User: A phenylalanine on one of the target's helices lies against two loops of a nanobody. The target is an antitoxin SocA-like Panacea domain-containing protein from Bacteroidales, possibly just one domain of it.

Target sequence: MALIQPMTQDDILKLKAVALYVINKCKSIDFIHLFKIIYFADRKHYATYGRRIVKDTFCAMQNGPVPSNLYNAVKIARGKEELSGKLMSLKTISDAIVISDPSADYVISAKELADREELSLSDIKMLDESINENIRLTFDEVSEKSHDKAWNVANTKHQNSEMDPHLIAESGGASEEMMDFIKEIEVCFAN

Starting nanobody: EVQLVESGGGLVQAGGSLRLSCAASGFTSRFYIMTWYRQAPGKEREWVAAIDFEDEEFYADSVKGRFTISRDNSKNTVYLQMNSLKPEDTAVYYCNVLQLIRVGLPTDYWGQGTQVTVSS

Computed backbone of the complex, before any changes:
Amino acid sequence: MALIQPMTQDDILKLKAVALYVINKCKSIDFIHLFKIIYFADRKHYATYGRRIVKDTFCAMQNGPVPSNLYNAVKIARGKEELSGKLMSLKTISDAIVISDPSADYVISAKELADREELSLSDIKMLDESINENIRLTFDEVSEKSHDKAWNVANTKHQNSEMDPHLIAESGGASEEMMDFIKEIEVCFAN
Amino acid sequence: EVQLVESGGGLVQAGGSLRLSCAASGFTSRFYIMTWYRQAPGKEREWVAAIDFEDEEFYADSVKGRFTISRDNSKNTVYLQMNSLKPEDTAVYYCNVLQLIRVGLPTDYWGQGTQVTVSS
Repeated sequence: MALIQPMTQDDILKLKAVALYVINKCKSIDFIHLFKIIYFADRKHYATYGRRIVKDTFCAMQNGPVPSNLYNAVKIARGKEELSGKLMSLKTISDAIVISDPSADYVISAKELADREELSLSDIKMLDESINENIRLTFDEVSEKSHDKAWNVANTKHQNSEMDPHLIAESGGASEEMMDFIKEIEVCFAN
Repeated sequence: EVQLVESGGGLVQAGGSLRLSCAASGFTSRFYIMTWYRQAPGKEREWVAAIDFEDEEFYADSVKGRFTISRDNSKNTVYLQMNSLKPEDTAVYYCNVLQLIRVGLPTDYWGQGTQVTVSS
């Protein structure tokens, strides 16, 4: 089970909008490609602009980075996780998606359209680029591509370790100047 | 190509147990779903249990609490532990692999089946 980190209600609504945007754009998609498309978009956006698209916690799982709260919402929709306690905040996501058959290729369909008011132009740009780059990759290709430095460092600690956001930005191509900017911003907001 | 060999079927009295094995070879992707199906004479084939590439387990309502699916990756083998067997469980049990290569283009493979007979 992926680690659960607290998310604000706004963060959850953003995560929902991002997931639905990708599902809507692809009409349907399996959760492996969904998670990696979001990861690559978020990684590149962070590296380019110093800002995450989603505030979800990415964990290093066997097949690559996994957005832990989104994965829990998918498991709730699959009937593999109970909607209770800390997971209640994920109801709005799990109710918005359908996964109909374990013998299927784990295709996710959307019951709702993405709330475009949650998505900036730069979010959409990076999501569209990630879809275009990754949707036609095989499952093995997209998984292997996601085994970047951030994933490898986390994976050597223990199973399902939280990935370091700084290493995510670095893996996305952040310059030294961008890395300094990201760290400076974090110090400012930590106070 | 993927090849599947089922084993472990046989005759058992009601209330007994059997363990089925499905040995698989020839995978070109680690993204595959192993599913047990069964088919009784004169009936349609029905889904029984599945295990996916994240080791999530799925069961048909008729077998929940009695059957357990598991995987041994070192042997590329999936098991179906069948406990508290009933005459209604009598069927040919088939192993299926759904190999996921590209979005929307899965390829499935079937074993030859193994007979399970539960006598009252």

How should I read this complex?

Advisor: That residue is the target's Phe139, approached by the binder's CDR1 and CDR3 loops, while CDR2 lies near the target's Phe31 and Ile32. Numbering is sequential along each chain and follows no antibody scheme. Every structure and binding outcome here is computed, with nothing measured. Each design is compared with the template, meaning the best design so far.

User: The binder's Phe31, in CDR1, rests against the target's Ile32, Asn63, Phe139, Asp140 and Ser143. Does glutamate in place of Phe31 bring about stronger binding?

Advisor: No, predicted binding weakens sharply, and no reliable pose emerges. Glutamate probably cannot cover Ile32 and Phe139 as the ring does, and it brings negative charge near Asp140. The starting design remains the template.

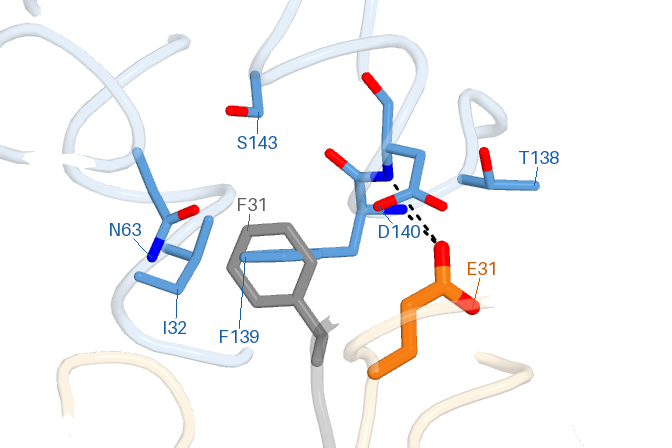
Glutamate (orange, new) in place of binder Phe31 (gray, old), with target Ile32, Asn63, Phe139 and Asp140 in blue. The close-ups each come from a single predicted structure, whose polar contacts are dashed; a bond that most other predictions lack is treated as absent in the text.

User: The binder's Phe53, in CDR2, contacts the target's Phe31, Ile32 and Tyr106. Evaluate valine in place of Phe53.

Advisor: Predicted affinity increases, and this becomes the template. Valine keeps Ile32 and Tyr106, and its backbone hydrogen-bonds to the target's Asn63. The binder's Glu54 takes up contact with target Phe31, though its Asp52 loses a hydrogen bond to Tyr106. A smaller hydrophobic group may let the loop settle closer.

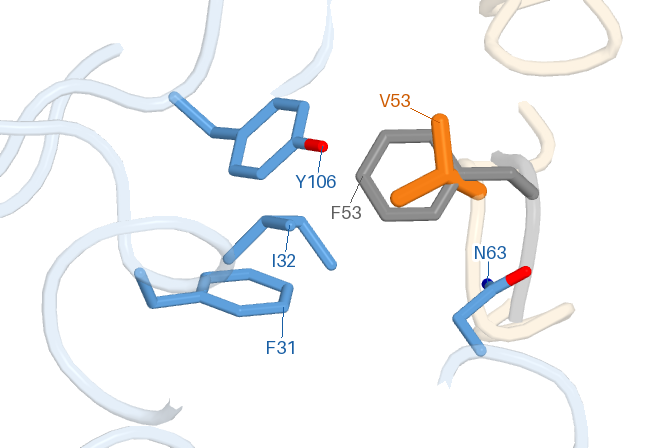
Valine in place of binder Phe53, with target Phe31, Ile32, Asn63 and Tyr106.

User: The binder's Glu54 now touches the target's Phe31, Ile32, Met61 and Asn63, hydrogen-bonding to Asn63. With methionine in place of Glu54, do we lose affinity?

Advisor: No, predicted affinity is about the same, and the template stands. Methionine lies against target Phe31, Met61 and Tyr71, and the binder's Glu56 gains a hydrogen bond to Tyr71. These gains seem to offset the lost bonds from binder positions 53 and 54 to Asn63.

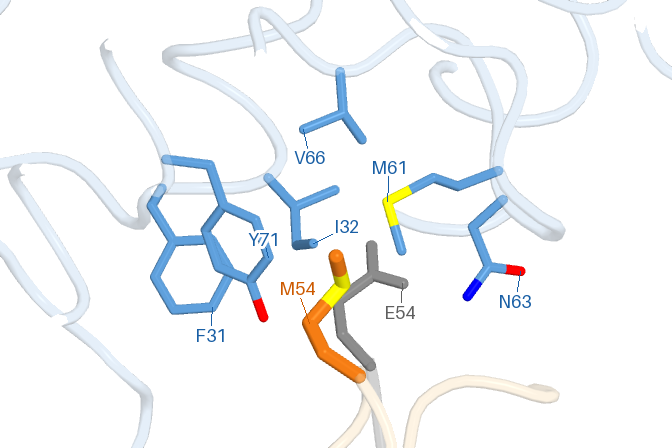
Methionine in place of binder Glu54, with target Phe31, Met61, Asn63 and Tyr71.

User: In CDR3, the binder's Leu100 sits against the target's Asp105 and Phe139. Does proline in place of Leu100 strengthen binding?

Advisor: No, modelled binding is far weaker, with no dependable pose, so leucine stays. Proline has less reach toward Phe139 and restricts the backbone, and either could matter.

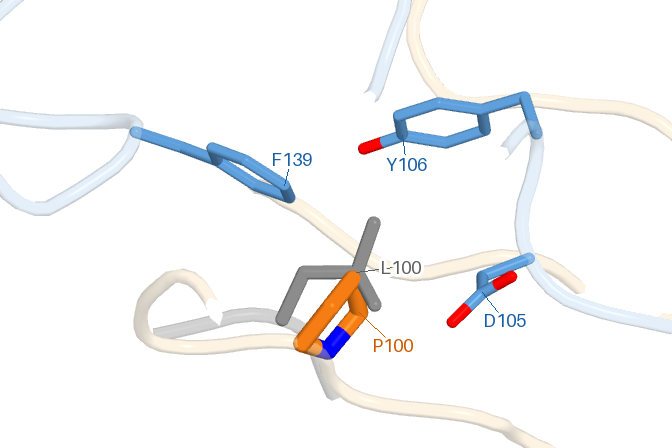
Proline in place of binder Leu100, with target Asp105, Tyr106 and Phe139.

User: At the same position, what is the effect of serine in place of Leu100?

Advisor: Predicted affinity drops steeply, again without a convincing pose, and the template is unchanged. Serine lacks proline's rigidity, so the likelier shared cause is losing leucine's hydrophobic bulk against Phe139.

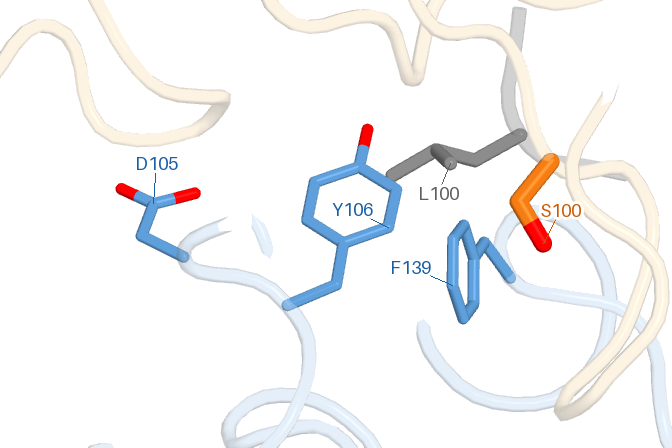
Serine in place of binder Leu100, with target Asp105, Tyr106 and Phe139.

User: The binder's Ile101 makes a backbone-to-backbone hydrogen bond with the target's Phe139. With valine in place of Ile101, do we lose affinity?

Advisor: No, we are predicted to gain it, making this the template. The pose shifts, and the backbone of Val101 bonds to the target's Tyr106. The binder's Glu54 gains hydrogen bonds to the backbone of target Gln62 and Asn63, while its Ser29 loses one to Asp140. The benefit may come from this repositioning, which the contacts do not tie clearly to one missing methyl group.

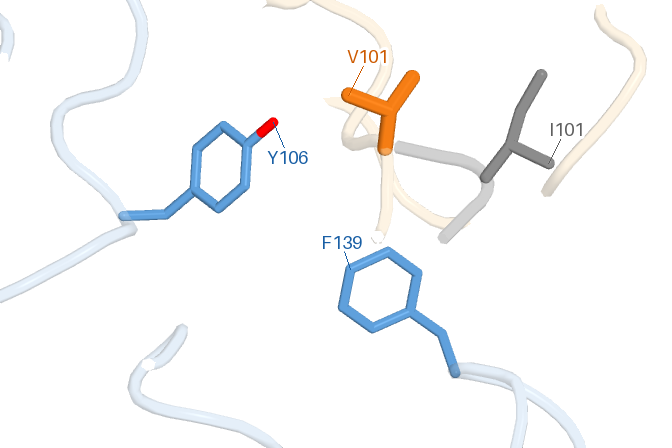
Valine in place of binder Ile101, with the old binder laid onto the new pose, beside target Tyr106 and Phe139.

User: The binder's Leu105, in CDR3, only grazes the target's Asp101 and Ser103. Does serine in place of Leu105 bind more strongly?

Advisor: No; predicted binding roughly matches the template, which stays. Serine makes no lasting contact with the target, but leucine apparently contributes little at this edge.

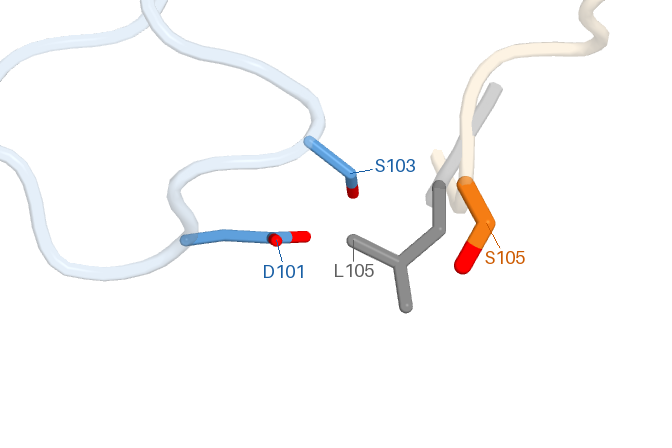
Serine in place of binder Leu105, with target Asp101 and Ser103.

User: In the current pose, the binder's Phe31 contacts the target's Ile32, Asn63, Phe139 and Asp140. Evaluate tryptophan in place of Phe31.

Advisor: Computed affinity increases, and tryptophan joins the template. It keeps those contacts, reaches the target's Ser143 and hydrogen-bonds to Asp140, though the binder's Arg30 loses its bond to Ser143. The indole plausibly suits this mixed patch by offering both a broad nonpolar face and an NH donor.

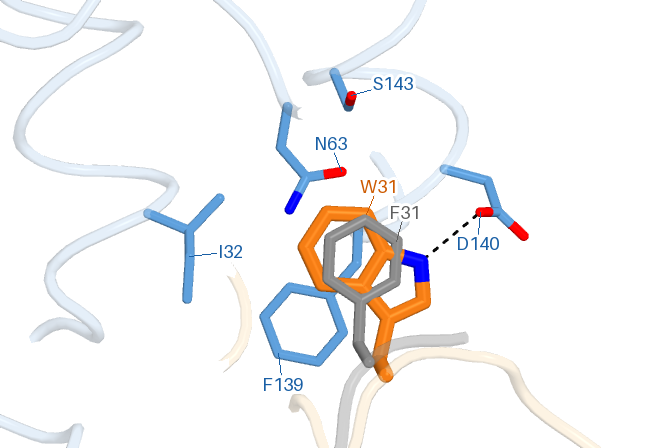
Tryptophan in place of binder Phe31, with target Ile32, Asn63, Phe139, Asp140 and Ser143.

User: The binder's Pro106, in CDR3, nestles against the target's Ala104 and Tyr106. With serine in place of Pro106, do we lose affinity?

Advisor: Yes, predicted affinity falls, so proline stays. Serine has no stable contact with the target. Despite a few gains elsewhere, the binder loses Val101's bond to target Tyr106 and Arg102's salt bridge with target Asp30. Proline may therefore shape the loop as well as touch the target.

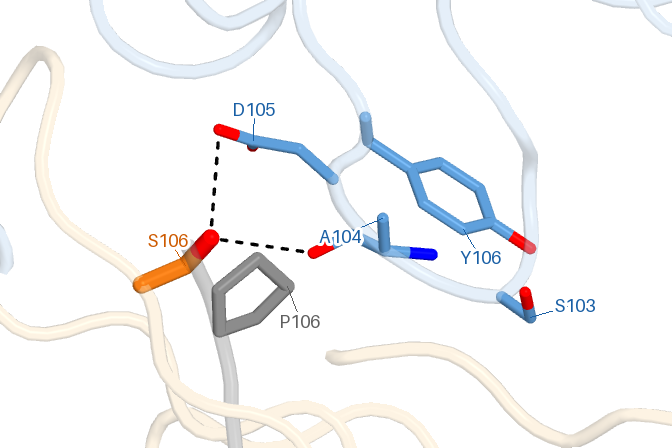
Serine in place of binder Pro106, with target Ala104 and Tyr106.

User: The binder's Glu56, in CDR2, forms a salt bridge with the target's Lys75 and hydrogen-bonds to its Tyr71 and the backbone of Met1. Does lysine in place of Glu56 strengthen binding?

Advisor: No, expected binding is much weaker, and glutamate stays. Those bonds disappear, and the new positive charge sits near Lys75, probably turning attraction into repulsion.

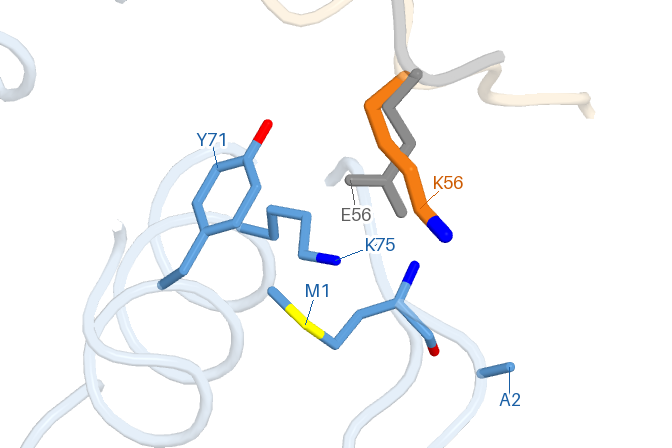
Lysine in place of binder Glu56, with target Met1, Tyr71 and Lys75.

User: Return to the binder's Pro106, against target Ala104 and Tyr106. What is the effect of tyrosine in place of Pro106?

Advisor: Predicted affinity decreases, leaving the template as it is. The new ring contacts the target's Val107 instead. The binder's Val101 again loses its bond, and its Arg102 loses bonds to target Asp30 and His33. Since small and large replacements disturb the same neighbors, proline's backbone constraint looks important.

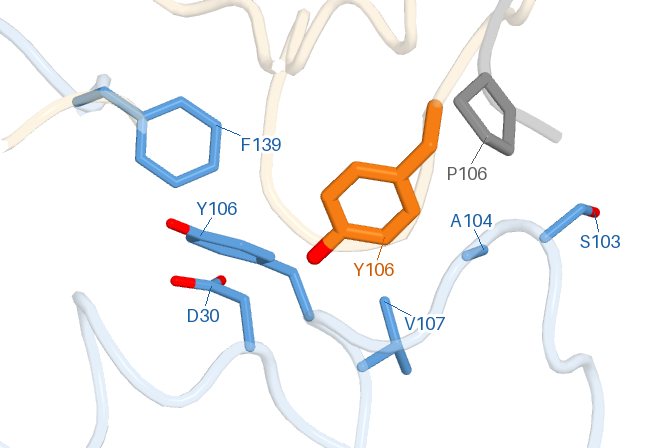
Tyrosine in place of binder Pro106, with target Asp30, Ala104, Tyr106 and Val107.

User: The binder's Trp31 spans the target's Ile32, Asn63, Phe139, Asp140 and Ser143, bonding to Asp140. With histidine in place of Trp31, do we lose affinity?

Advisor: Yes, predicted affinity falls a long way, so tryptophan stays. Histidine hydrogen-bonds to Asn63 and Asp140 and touches Phe139, but misses Ile32 and Ser143. The binder's Arg30 also loses its salt bridge with Asp140. Hydrogen bonds apparently cannot replace a large nonpolar surface here.

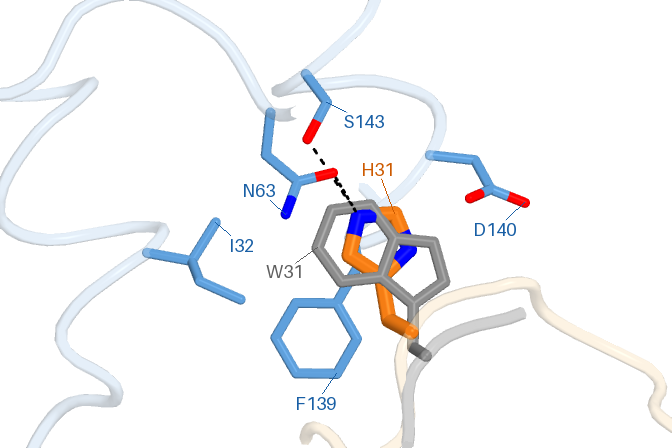
Histidine in place of binder Trp31, with target Ile32, Asn63, Phe139 and Asp140.

User: The backbone of the binder's Val101 bonds to the target's Tyr106. Does restoring isoleucine in place of Val101 give stronger binding?

Advisor: No; modelled binding is about level, and the template keeps valine. Isoleucine makes the same bond, while the binder's Glu56 loses its bond to target Met1. With Trp31 present, either side chain seems to fit, so valine's earlier advantage may depend on context.

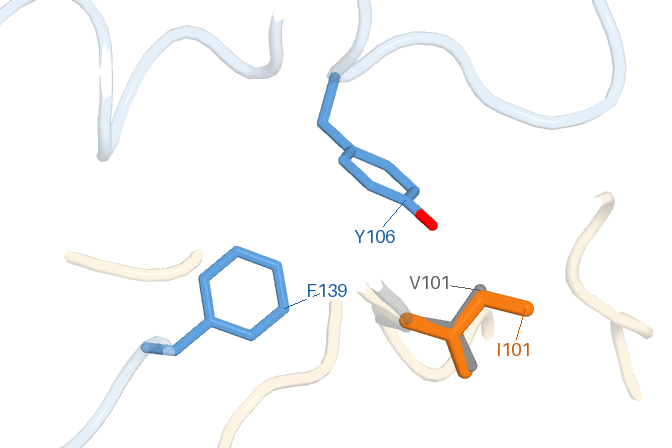
Isoleucine in place of binder Val101, with target Tyr106 and Phe139.

User: Back at the binder's Trp31, with its broad contact from target Ile32 to Ser143, evaluate valine in place of Trp31.

Advisor: Predicted affinity decreases greatly, and the template holds. Valine touches only the target's Phe139. The binder's Ser29 and Arg30 gain hydrogen bonds to Asp140, but Arg30 loses its bond to Asn63. A hydrophobic side chain this small probably leaves the patch underfilled.

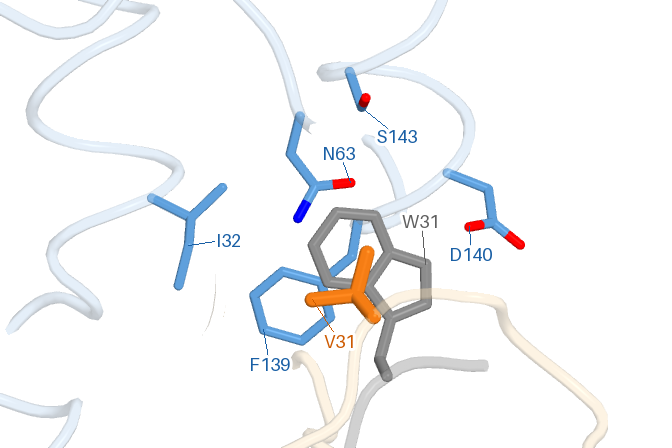
Valine in place of binder Trp31, with target Ile32, Asn63, Phe139 and Asp140.

User: The binder's Trp31 hydrogen-bonds to an acidic target residue, Asp140. With lysine in place of Trp31, do we lose affinity?

Advisor: Yes, the predicted loss is severe, with no trustworthy pose, so tryptophan remains. Both charges fare badly here, which suggests that covering the target's Ile32 and Phe139 matters more than pairing with Asp140.

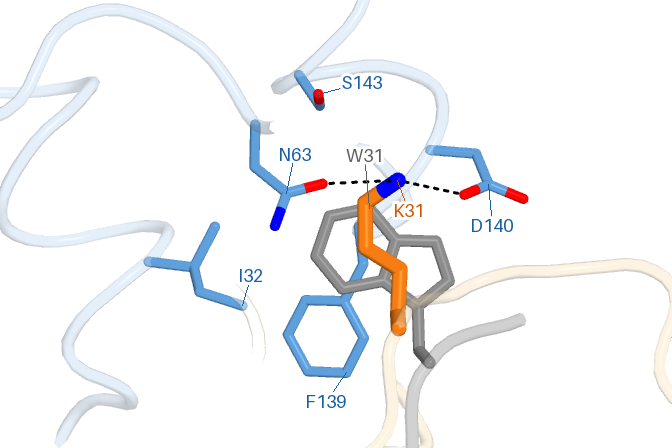
Lysine in place of binder Trp31, with target Ile32, Phe139 and Asp140.

User: The binder's Arg30, in CDR1, hydrogen-bonds to the target's Asn63 and forms a salt bridge with Asp140. Does glycine in place of Arg30 strengthen binding?

Advisor: No, predicted binding weakens, and arginine stays. Glycine keeps no consistent contact with the target. Losing both polar links is the likely cause, though added flexibility may contribute.

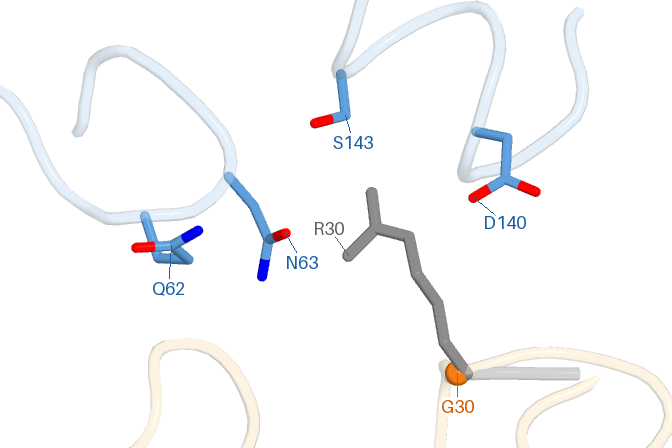
Glycine in place of binder Arg30, with target Asn63 and Asp140.

User: Which design comes out best overall?

Advisor: The one with three substitutions: valine in place of Phe53, valine in place of Ile101 and tryptophan in place of Phe31. It is predicted to bind far better than the start, with a confidently modelled interface.

Final nanobody: EVQLVESGGGLVQAGGSLRLSCAASGFTSRWYIMTWYRQAPGKEREWVAAIDVEDEEFYADSVKGRFTISRDNSKNTVYLQMNSLKPEDTAVYYCNVLQLVRVGLPTDYWGQGTQVTVSS

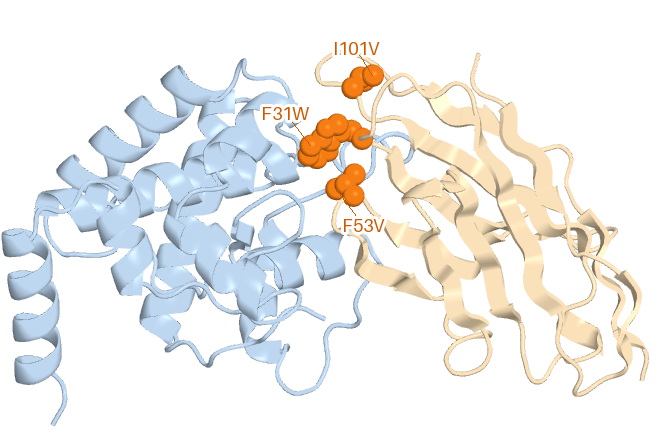
The whole final complex, with the target in pale blue, the binder in pale orange and the side chains that differ from the start as orange spheres.

User: What does this target want from a binder?

Advisor: The predictions favor a large aromatic at binder position 31, preferably tryptophan, covering the target's Ile32 and Phe139 and bonding to Asp140. They also favor leucine at 100 against Phe139, valine over phenylalanine at 53, and proline at 106. Around these, they favor matched charges: binder Arg30 with target Asp140, and binder Glu56 with target Lys75. The binder's Arg102 pairs with target Asp30, though no substitution tests it directly.

There is some latitude for methionine at binder position 54, isoleucine at 101 and serine at 105. The predictions argue against small or charged side chains at 31, proline or serine at 100, serine or tyrosine at 106, glycine at 30, and a positive charge at 56.